A helical minibinder against a MazF-like toxin

We start with a 67-residue minibinder that lays its first helix across its target, a PemK-like, MazF-like toxin from a type II toxin-antitoxin system of Alkalibacterium. All the structures and outcomes here are computed predictions, untested by experiment.

Target sequence: MHGSKMMNKTISPNDVVGLYVSYLDGTGGKRRPVLILKTYKEELSFFRLTSQYESKSSKIRKQYYPIKHWKEAGLKKPSWIDVGSVLKVNRTHLDSVTKIGALDTDDIDGLAQFIKKIDYHK

Starting binder: MKDKSESALYIYFAGFIQDVYQNNPGISKAGVREKLKEEFLEEAPDMSEKQRKILLRVYKEHLGELQ

Backbone model:
């Protein structure tokens, strides 16, 4: 049995995971927390999370859901879910996928209500 | 997917609709309905009646009436 590296490799909808994506020039990468929406074979669909709310335009900020219980979800600082963009990636193109945690029920309900009020074409 | 809450399913399908708009510039609502219909057919064998009601609500709230 493998020690701390034994993972069931199961990523499920509503999981908060960390993705590491290398820069094209190979000199580093970007690690970003995301909220998983769907998994199918090797493809992940997700919303990005960000802690950089106040640096965004007011139009962009209208599409950022403030996570109420970010600490309980495994995040280290106040974070928002960017529901303005759904991204997809083939996990074979990632350097790592690490489960951080999951949204609690209050935030799942709050996110759903937040999405109901969004105009996707603004 | 079987035991997902109503809110979790709503997020799933609403996110799918947004993804379609993002990746298909200029797509009509009818085109989005077709893509949602295809996605629904892939998921329908595993969907409960509760889940189907949620899908119909997402459809109505974001796309208007069903075909």
């Amino acid at each position: 049995m493998h020690g701390s590296k034994m993972m069931n490799k199961t990523i499920s909808p509503n999981d908060v995971v960390g993705l590491y994506v290398s820069y094209l020039d190979g000199t580093g990468g970007k690690r970003r927390p995301v909220l998983i929406l769907k998994t199918y074979k090797e493809e992940l669909s997700f919303f990005r999370l960000t802690s950089q709310y106040e640096s965004k335009s007011s139009k962009i900020r209208k599409q950022y859901y403030p996570i109420k219980h970010w600490k309980e979800a495994g995040l280290k600082k106040p974070s928002w879910i960017d529901v303005g963009s759904v991204l997809k990636v083939n996990r074979t193109h990632l350097d790592s996928v690490t489960k951080i945690g999951a949204l609690d029920t209050d935030d799942i309900d709050g996110l759903a209500q937040f999405i109901k009020k969004i105009d996707y074409h603004k | 997917m079987k035991d997902k809450s109503e809110s979790a399913l709503y997020i799933y399908f609403a996110g799918f609709i947004q993804d379609v708009y993002q990746n298909n510039p200029g797509i009509s609502k009818a085109g989005v309905r077709e893509k949602l219909k295809e996605e629904f057919l892939e998921e329908a064998p595993d969907m409960s009646e509760k889940q189907r009601k949620i899908l119909l609500r997402v459809y109505k709230e974001h796309l208007g009436e069903l075909q």

Early in that helix, binder Ser7, Tyr10 and Ile11 rest on a target helix bearing Ile108, Ala112 and Ile115. Further along, binder Gln18, Asp19 and Gln22 gather around target Val86. Salt bridges join binder Asp19 to target Lys88 and binder Glu39 to target Lys38, while His62, on the binder's third helix, leans against target Tyr120. This design is our first running best, and all substitutions are in the binder.

Design 1. Ser7 to Met, Ile11 to His and Gln22 to Lys bring a large predicted loss. At the start, Ser7 hydrogen bonds to target Asp109, Ile11 sits among nonpolar side chains, and Gln22 hydrogen bonds to the backbone of target Val86. The variant cannot be placed reliably, so its contacts are unknown, though a polar histidine plausibly suits that greasy patch poorly.

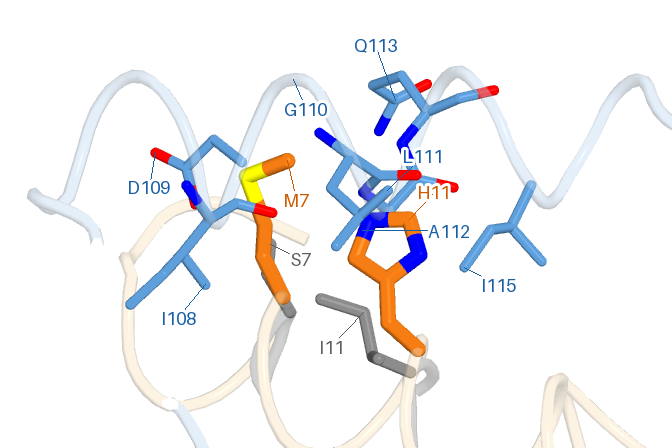
Ile11 to His and Ser7 to Met, overlaid on the earlier pose, with old side chains gray, new ones orange and target residues, including Ile108, Asp109 and Ile115, blue. Only one of the repeated predictions is pictured each time, with dashes for its possible hydrogen bonds; a bond that most other predictions lack is treated as absent in the text.

Design 2. With Ser7 to Trp and Tyr12 to Trp, predicted affinity is much lower. The serine lies against target Ile108 and Asp109, and the tyrosine against target Lys38. No dependable arrangement emerges for the variant. Crowding by the bulky indole rings is one possibility, but we cannot separate the two positions.

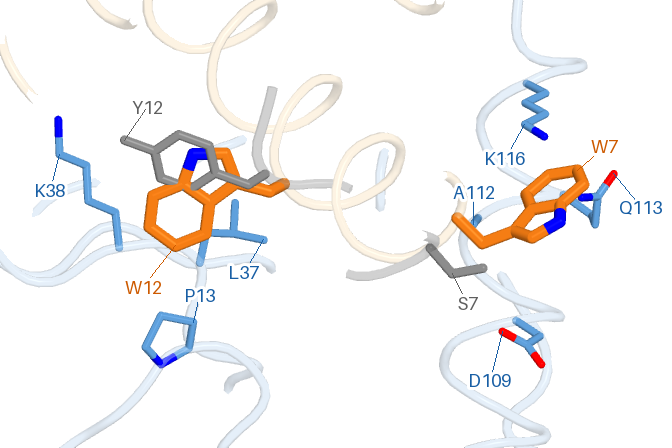
Ser7 to Trp and Tyr12 to Trp, overlaid on the earlier pose near target Leu37, Lys38 and Asp109.

Design 3. Ile11 to Val, on its own, is expected to give a weaker binder. The isoleucine nestles among target Ile108, Leu111, Ala112 and Ile115. Valine is just one carbon smaller, yet the binder's placement becomes uncertain, which suggests that this patch needs isoleucine's full reach.

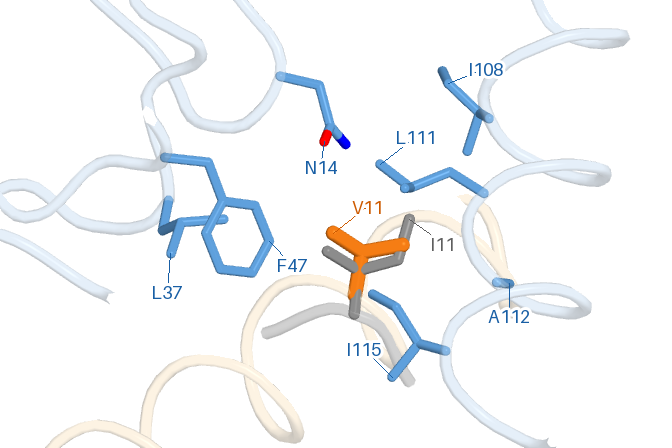
Ile11 to Val, with target Ile108, Leu111, Ala112 and Ile115.

Design 4. Ser7 to Asn with Tyr10 to Ser is predicted to be very damaging. The tyrosine covers target Ala112, Ile115 and Lys116, a surface that serine is too small to span, and asparagine may disturb the hydrogen bond from position 7 to target Asp109. Both ideas are inferences, since the new pose is unreliable.

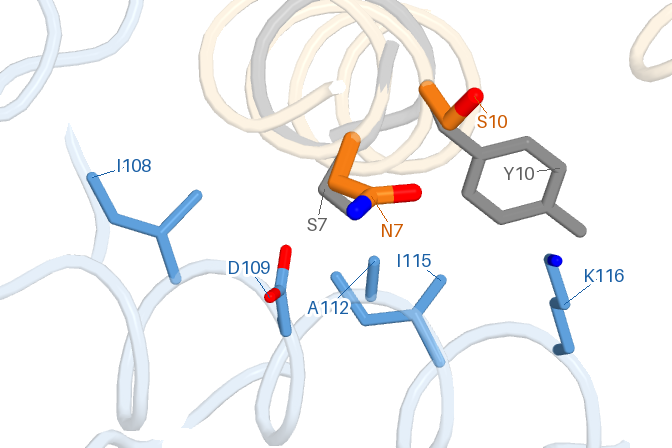
Ser7 to Asn and Tyr10 to Ser, overlaid on the earlier pose beside target Asp109, Ala112 and Lys116.

Design 5. Combining Tyr10 to Trp, Ile11 to Tyr and Gln18 to Asn is far inferior by the score. The first two enlarge side chains already touching the target helix around Ala112 and Ile115, and the third shortens one that reaches target Val86 and Tyr120. Overfilling is plausible, but we have no trustworthy new contacts to check.

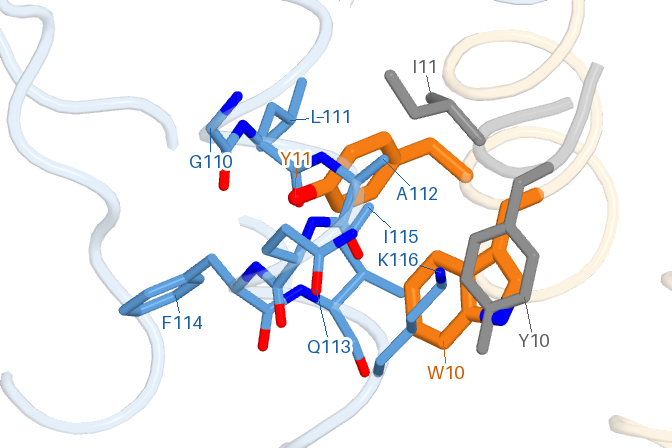
Ile11 to Tyr and Tyr10 to Trp, overlaid on the earlier pose near target Leu111, Ala112 and Ile115.

Design 6. Ala14 to Ser and Gln18 to Ile bring a large predicted gain. Ile18 keeps the glutamine's contacts with target Val86 and Tyr120 and adds target Phe47, while position 14 only grazes target Ile115, before and after. A branched hydrocarbon probably suits this nonpolar surface better than an amide, although neither substitution is tested alone. Both carry forward in the new running best.

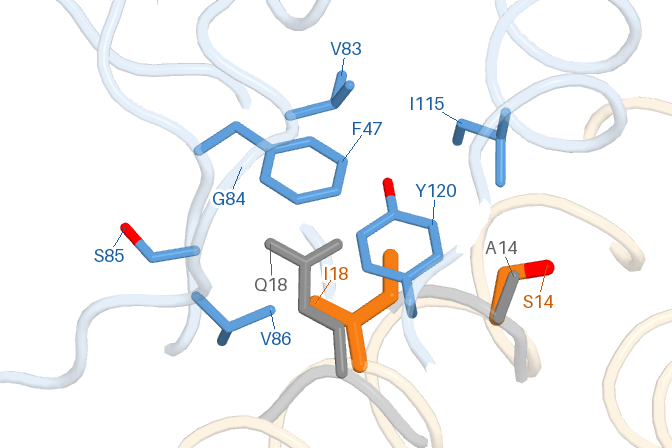
Gln18 to Ile and Ala14 to Ser, with target Phe47, Val86, Ile115 and Tyr120.

Design 7. With Ser7 to Phe, Tyr10 to Glu and Tyr12 to Val, we expect a much weaker binder. Gone are the hydroxyl that bonds to target Asp109, the ring on target Ala112 and Lys116, and the ring on target Pro13, Leu37 and Lys38. Any of these could matter, and the resulting pose is too uncertain to say what replaces them.

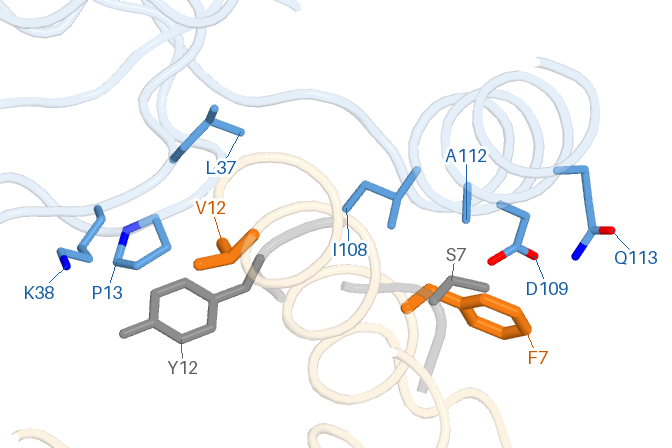
Ser7 to Phe and Tyr12 to Val, with target Pro13, Leu37, Lys38 and Asp109.

Design 8. Gly15 to Met is predicted to be advantageous. Glycine hardly reaches target Leu37 and Val86, whereas methionine settles against both and against target Lys38, so its flexible, nonpolar chain probably fills a gap. Elsewhere, binder Tyr12 leaves target Leu37, and binder Glu61 and His62 pick up target Lys116. This becomes the running best.

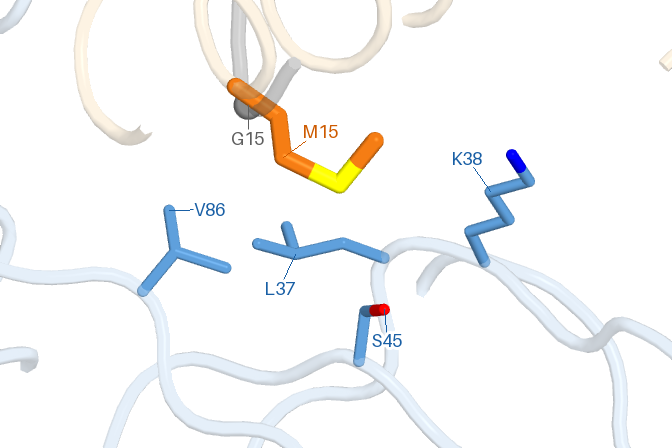
Gly15 to Met, with target Leu37, Lys38 and Val86.

Design 9. After Tyr12 to Val and Phe16 to Met, predicted affinity is far lower. The tyrosine rests on target Lys38, but valine merely brushes target Leu37. Position 16 skims target Lys38 either way. Binder Ile18 also loses target Phe47 and Ser85, so removing the two rings may alter how the whole helix sits.

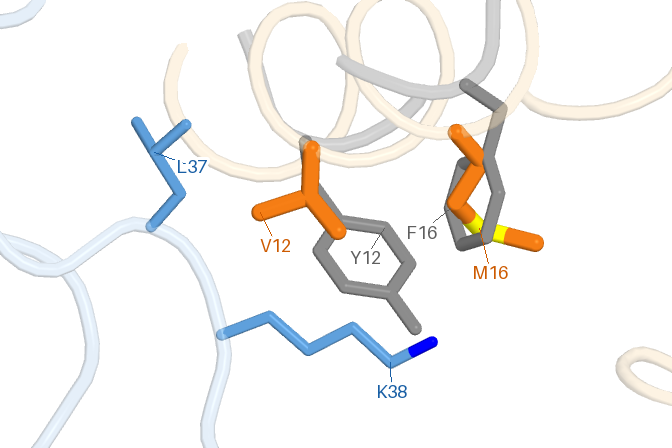
Tyr12 to Val and Phe16 to Met, with target Leu37 and Lys38.

Design 10. His62 to Lys leaves predicted affinity about the same. Histidine touches target Ile115, Lys116 and Tyr120. Lysine keeps the first two and hydrogen bonds to the target backbone at Ile115, Lys116 and Ile118. The new bonds may simply offset the lost ring contact, and the running best keeps its histidine.

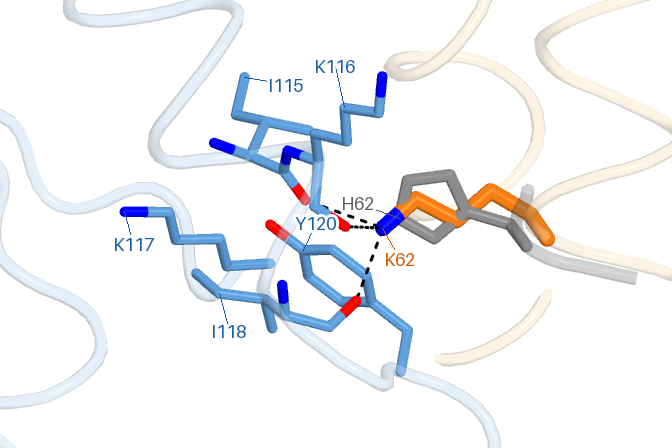
His62 to Lys, with target Ile115, Lys116, Ile118 and Tyr120.

Design 11. Phe16 to Asn, Ile18 to Val and Glu43 to Lys are together inferior by the score. Val18 still meets target Ser85, Val86 and Tyr120 but falls short of Phe47. Binder positions 16 and 43 lose their faint touch on target Lys38, and binder Glu61 loses its salt bridge to target Lys116. The shorter reach at position 18 is one possible cause among several.

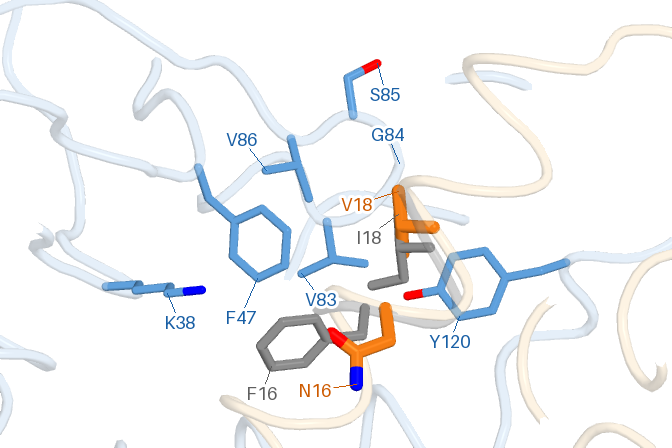
Ile18 to Val and Phe16 to Asn, with target Lys38, Phe47 and Val86.

Design 12. With Pro45 to Ala, His62 to Lys and Glu65 to Val, we expect a stronger binder. Lys62 trades the histidine's packing for a salt bridge to target Asp119, and Val65 lies against target Asp119 and Tyr120, where glutamate has no lasting contact. Position 45 stays off the interface. Binder Tyr10 gains a hydrogen bond to target Asp119 and, along with binder Ser14, meets target Ile115, while binder Ile18 and Tyr21 leave target Tyr120. Since Lys62 alone is neutral, the gain seems to need at least one companion, perhaps the removal of a negative charge near the target's aspartate. All three enter the running best.

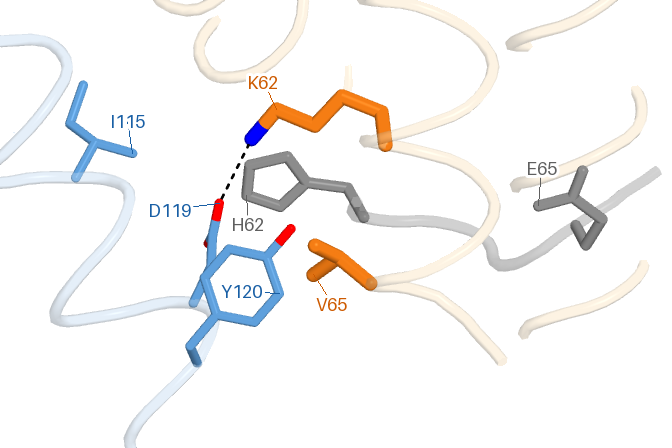
His62 to Lys and Glu65 to Val, with the old binder overlaid on the new pose beside target Ile115, Asp119 and Tyr120.

Design 13. Tyr10 to Phe and Glu61 to Leu produce a large predicted loss. Phenylalanine still lies on the target helix but lacks the hydroxyl that bonds to target Asp119. Leucine touches target Lys116 but gives up the glutamate's salt bridge to it and hydrogen bond to target Tyr120. Binder Lys62 loses its salt bridge too. Nonpolar contact apparently cannot replace this polar network.

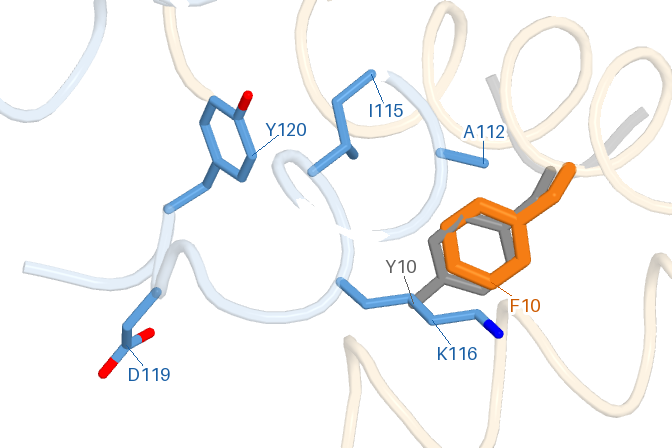
Tyr10 to Phe, with target Ala112, Ile115, Lys116 and Asp119.

Design 14. Asp3 to Asn, Lys35 to Phe and Asp46 to Lys are predicted to be highly damaging as a group. None of these positions holds a steady contact with the target, before or after, so direct contacts do not explain the result. The effect may be indirect, since binder Tyr10 loses target Ile115 and Asp119, and binder Ser14 also leaves Ile115.

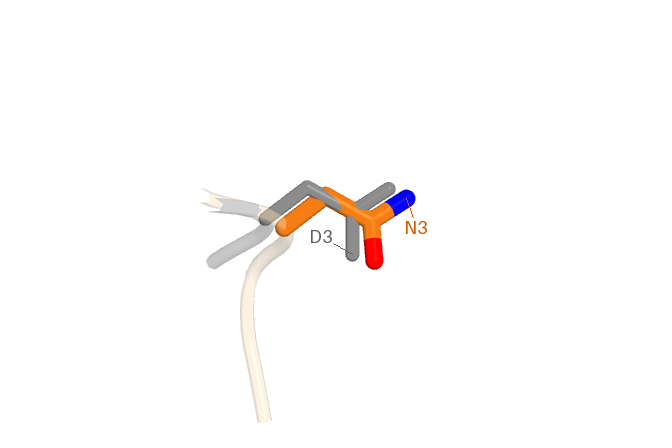
Asp3 to Asn, with no target residue near enough to draw.

Design 15. Arg57 to Lys is predicted to be tolerated, with essentially no change. This third-helix position keeps its positive charge, and neither side chain engages the target, which probably explains the indifference. The running best retains arginine.

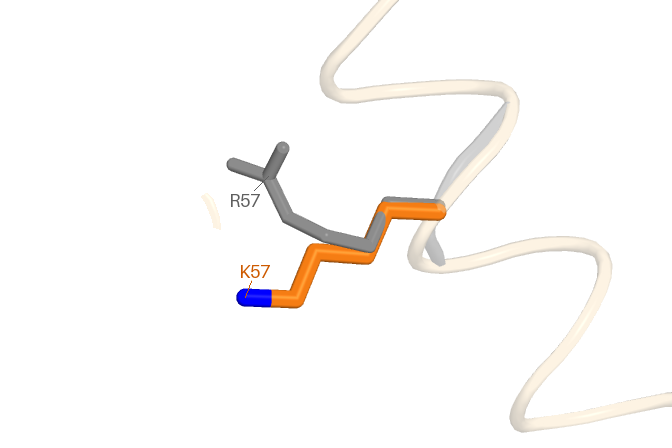
Arg57 to Lys, with no target residue within drawing range.

Design 16. Gly64 to Lys is about level with the running best by the score. Glycine has no persistent contact, and lysine only grazes target Tyr120, presumably leaving most of its length in solvent. The substitution is not kept.

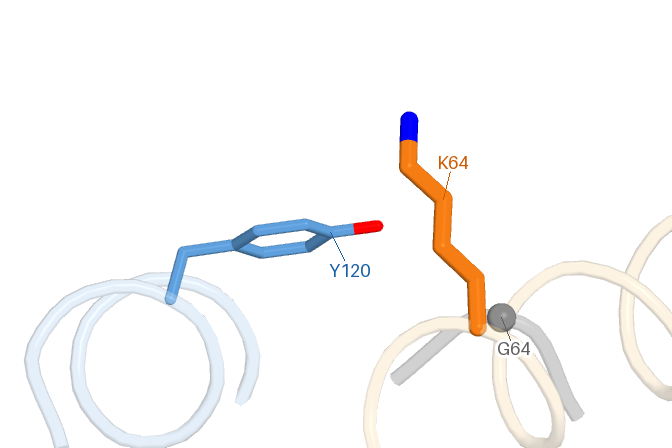
Gly64 to Lys, with target Tyr120.

Design 17. For Asp46 to Lys with Ile54 to Val, predicted affinity is lower. Neither position engages the target in either form, so the cause is unclear. As in design 14, binder Tyr10 and Ser14 lose target Ile115, and the tyrosine's bond to target Asp119 disappears. The shared Asp46 to Lys is a suspect, but it is never tested alone.

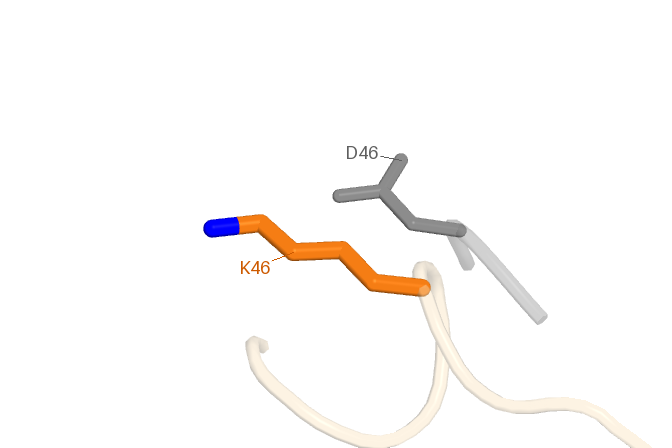
Asp46 to Lys, with no target residue close enough to show.

The overall best is design 12, expected to be a much stronger binder than the start, with a confidently modelled interface. It carries Ala14 to Ser, Gly15 to Met, Gln18 to Ile, Pro45 to Ala, His62 to Lys and Glu65 to Val.

Final binder: MKDKSESALYIYFSMFIIDVYQNNPGISKAGVREKLKEEFLEEAADMSEKQRKILLRVYKEKLGVLQ

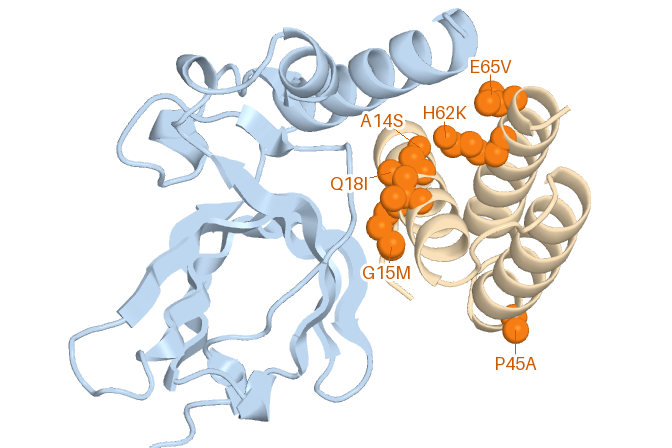
The whole final complex, with the target pale blue, the binder pale orange and side chains that differ from the start as orange spheres.

So what does this target want? The predictions favor a nonpolar ridge along the binder's first helix: isoleucine at 11 against target Ile108, Leu111, Ala112 and Ile115, methionine at 15 against target Leu37, Lys38 and Val86, and isoleucine at 18 reaching target Phe47. Beside that ridge, they favor keeping a small hydrogen bond donor at 7 and tyrosines at 10 and 12, although those positions change only in combinations.

Around this core, the favored design pairs charges: binder Asp19, Glu39 and Glu61 meet target Lys88, Lys38 and Lys116, respectively. Target Asp119 receives a hydrogen bond from binder Tyr10 and a salt bridge from binder Lys62, with the binder's uncharged Val65 alongside.

The predictions argue against shortening Ile11 and, less directly, against bulk at binder position 7, valine at 12 or 18, and stripping the polar groups from 10 and 61 together. Even substitutions away from the interface deserve care, because they can come with a predicted loss of the contacts that hold the first helix to the target.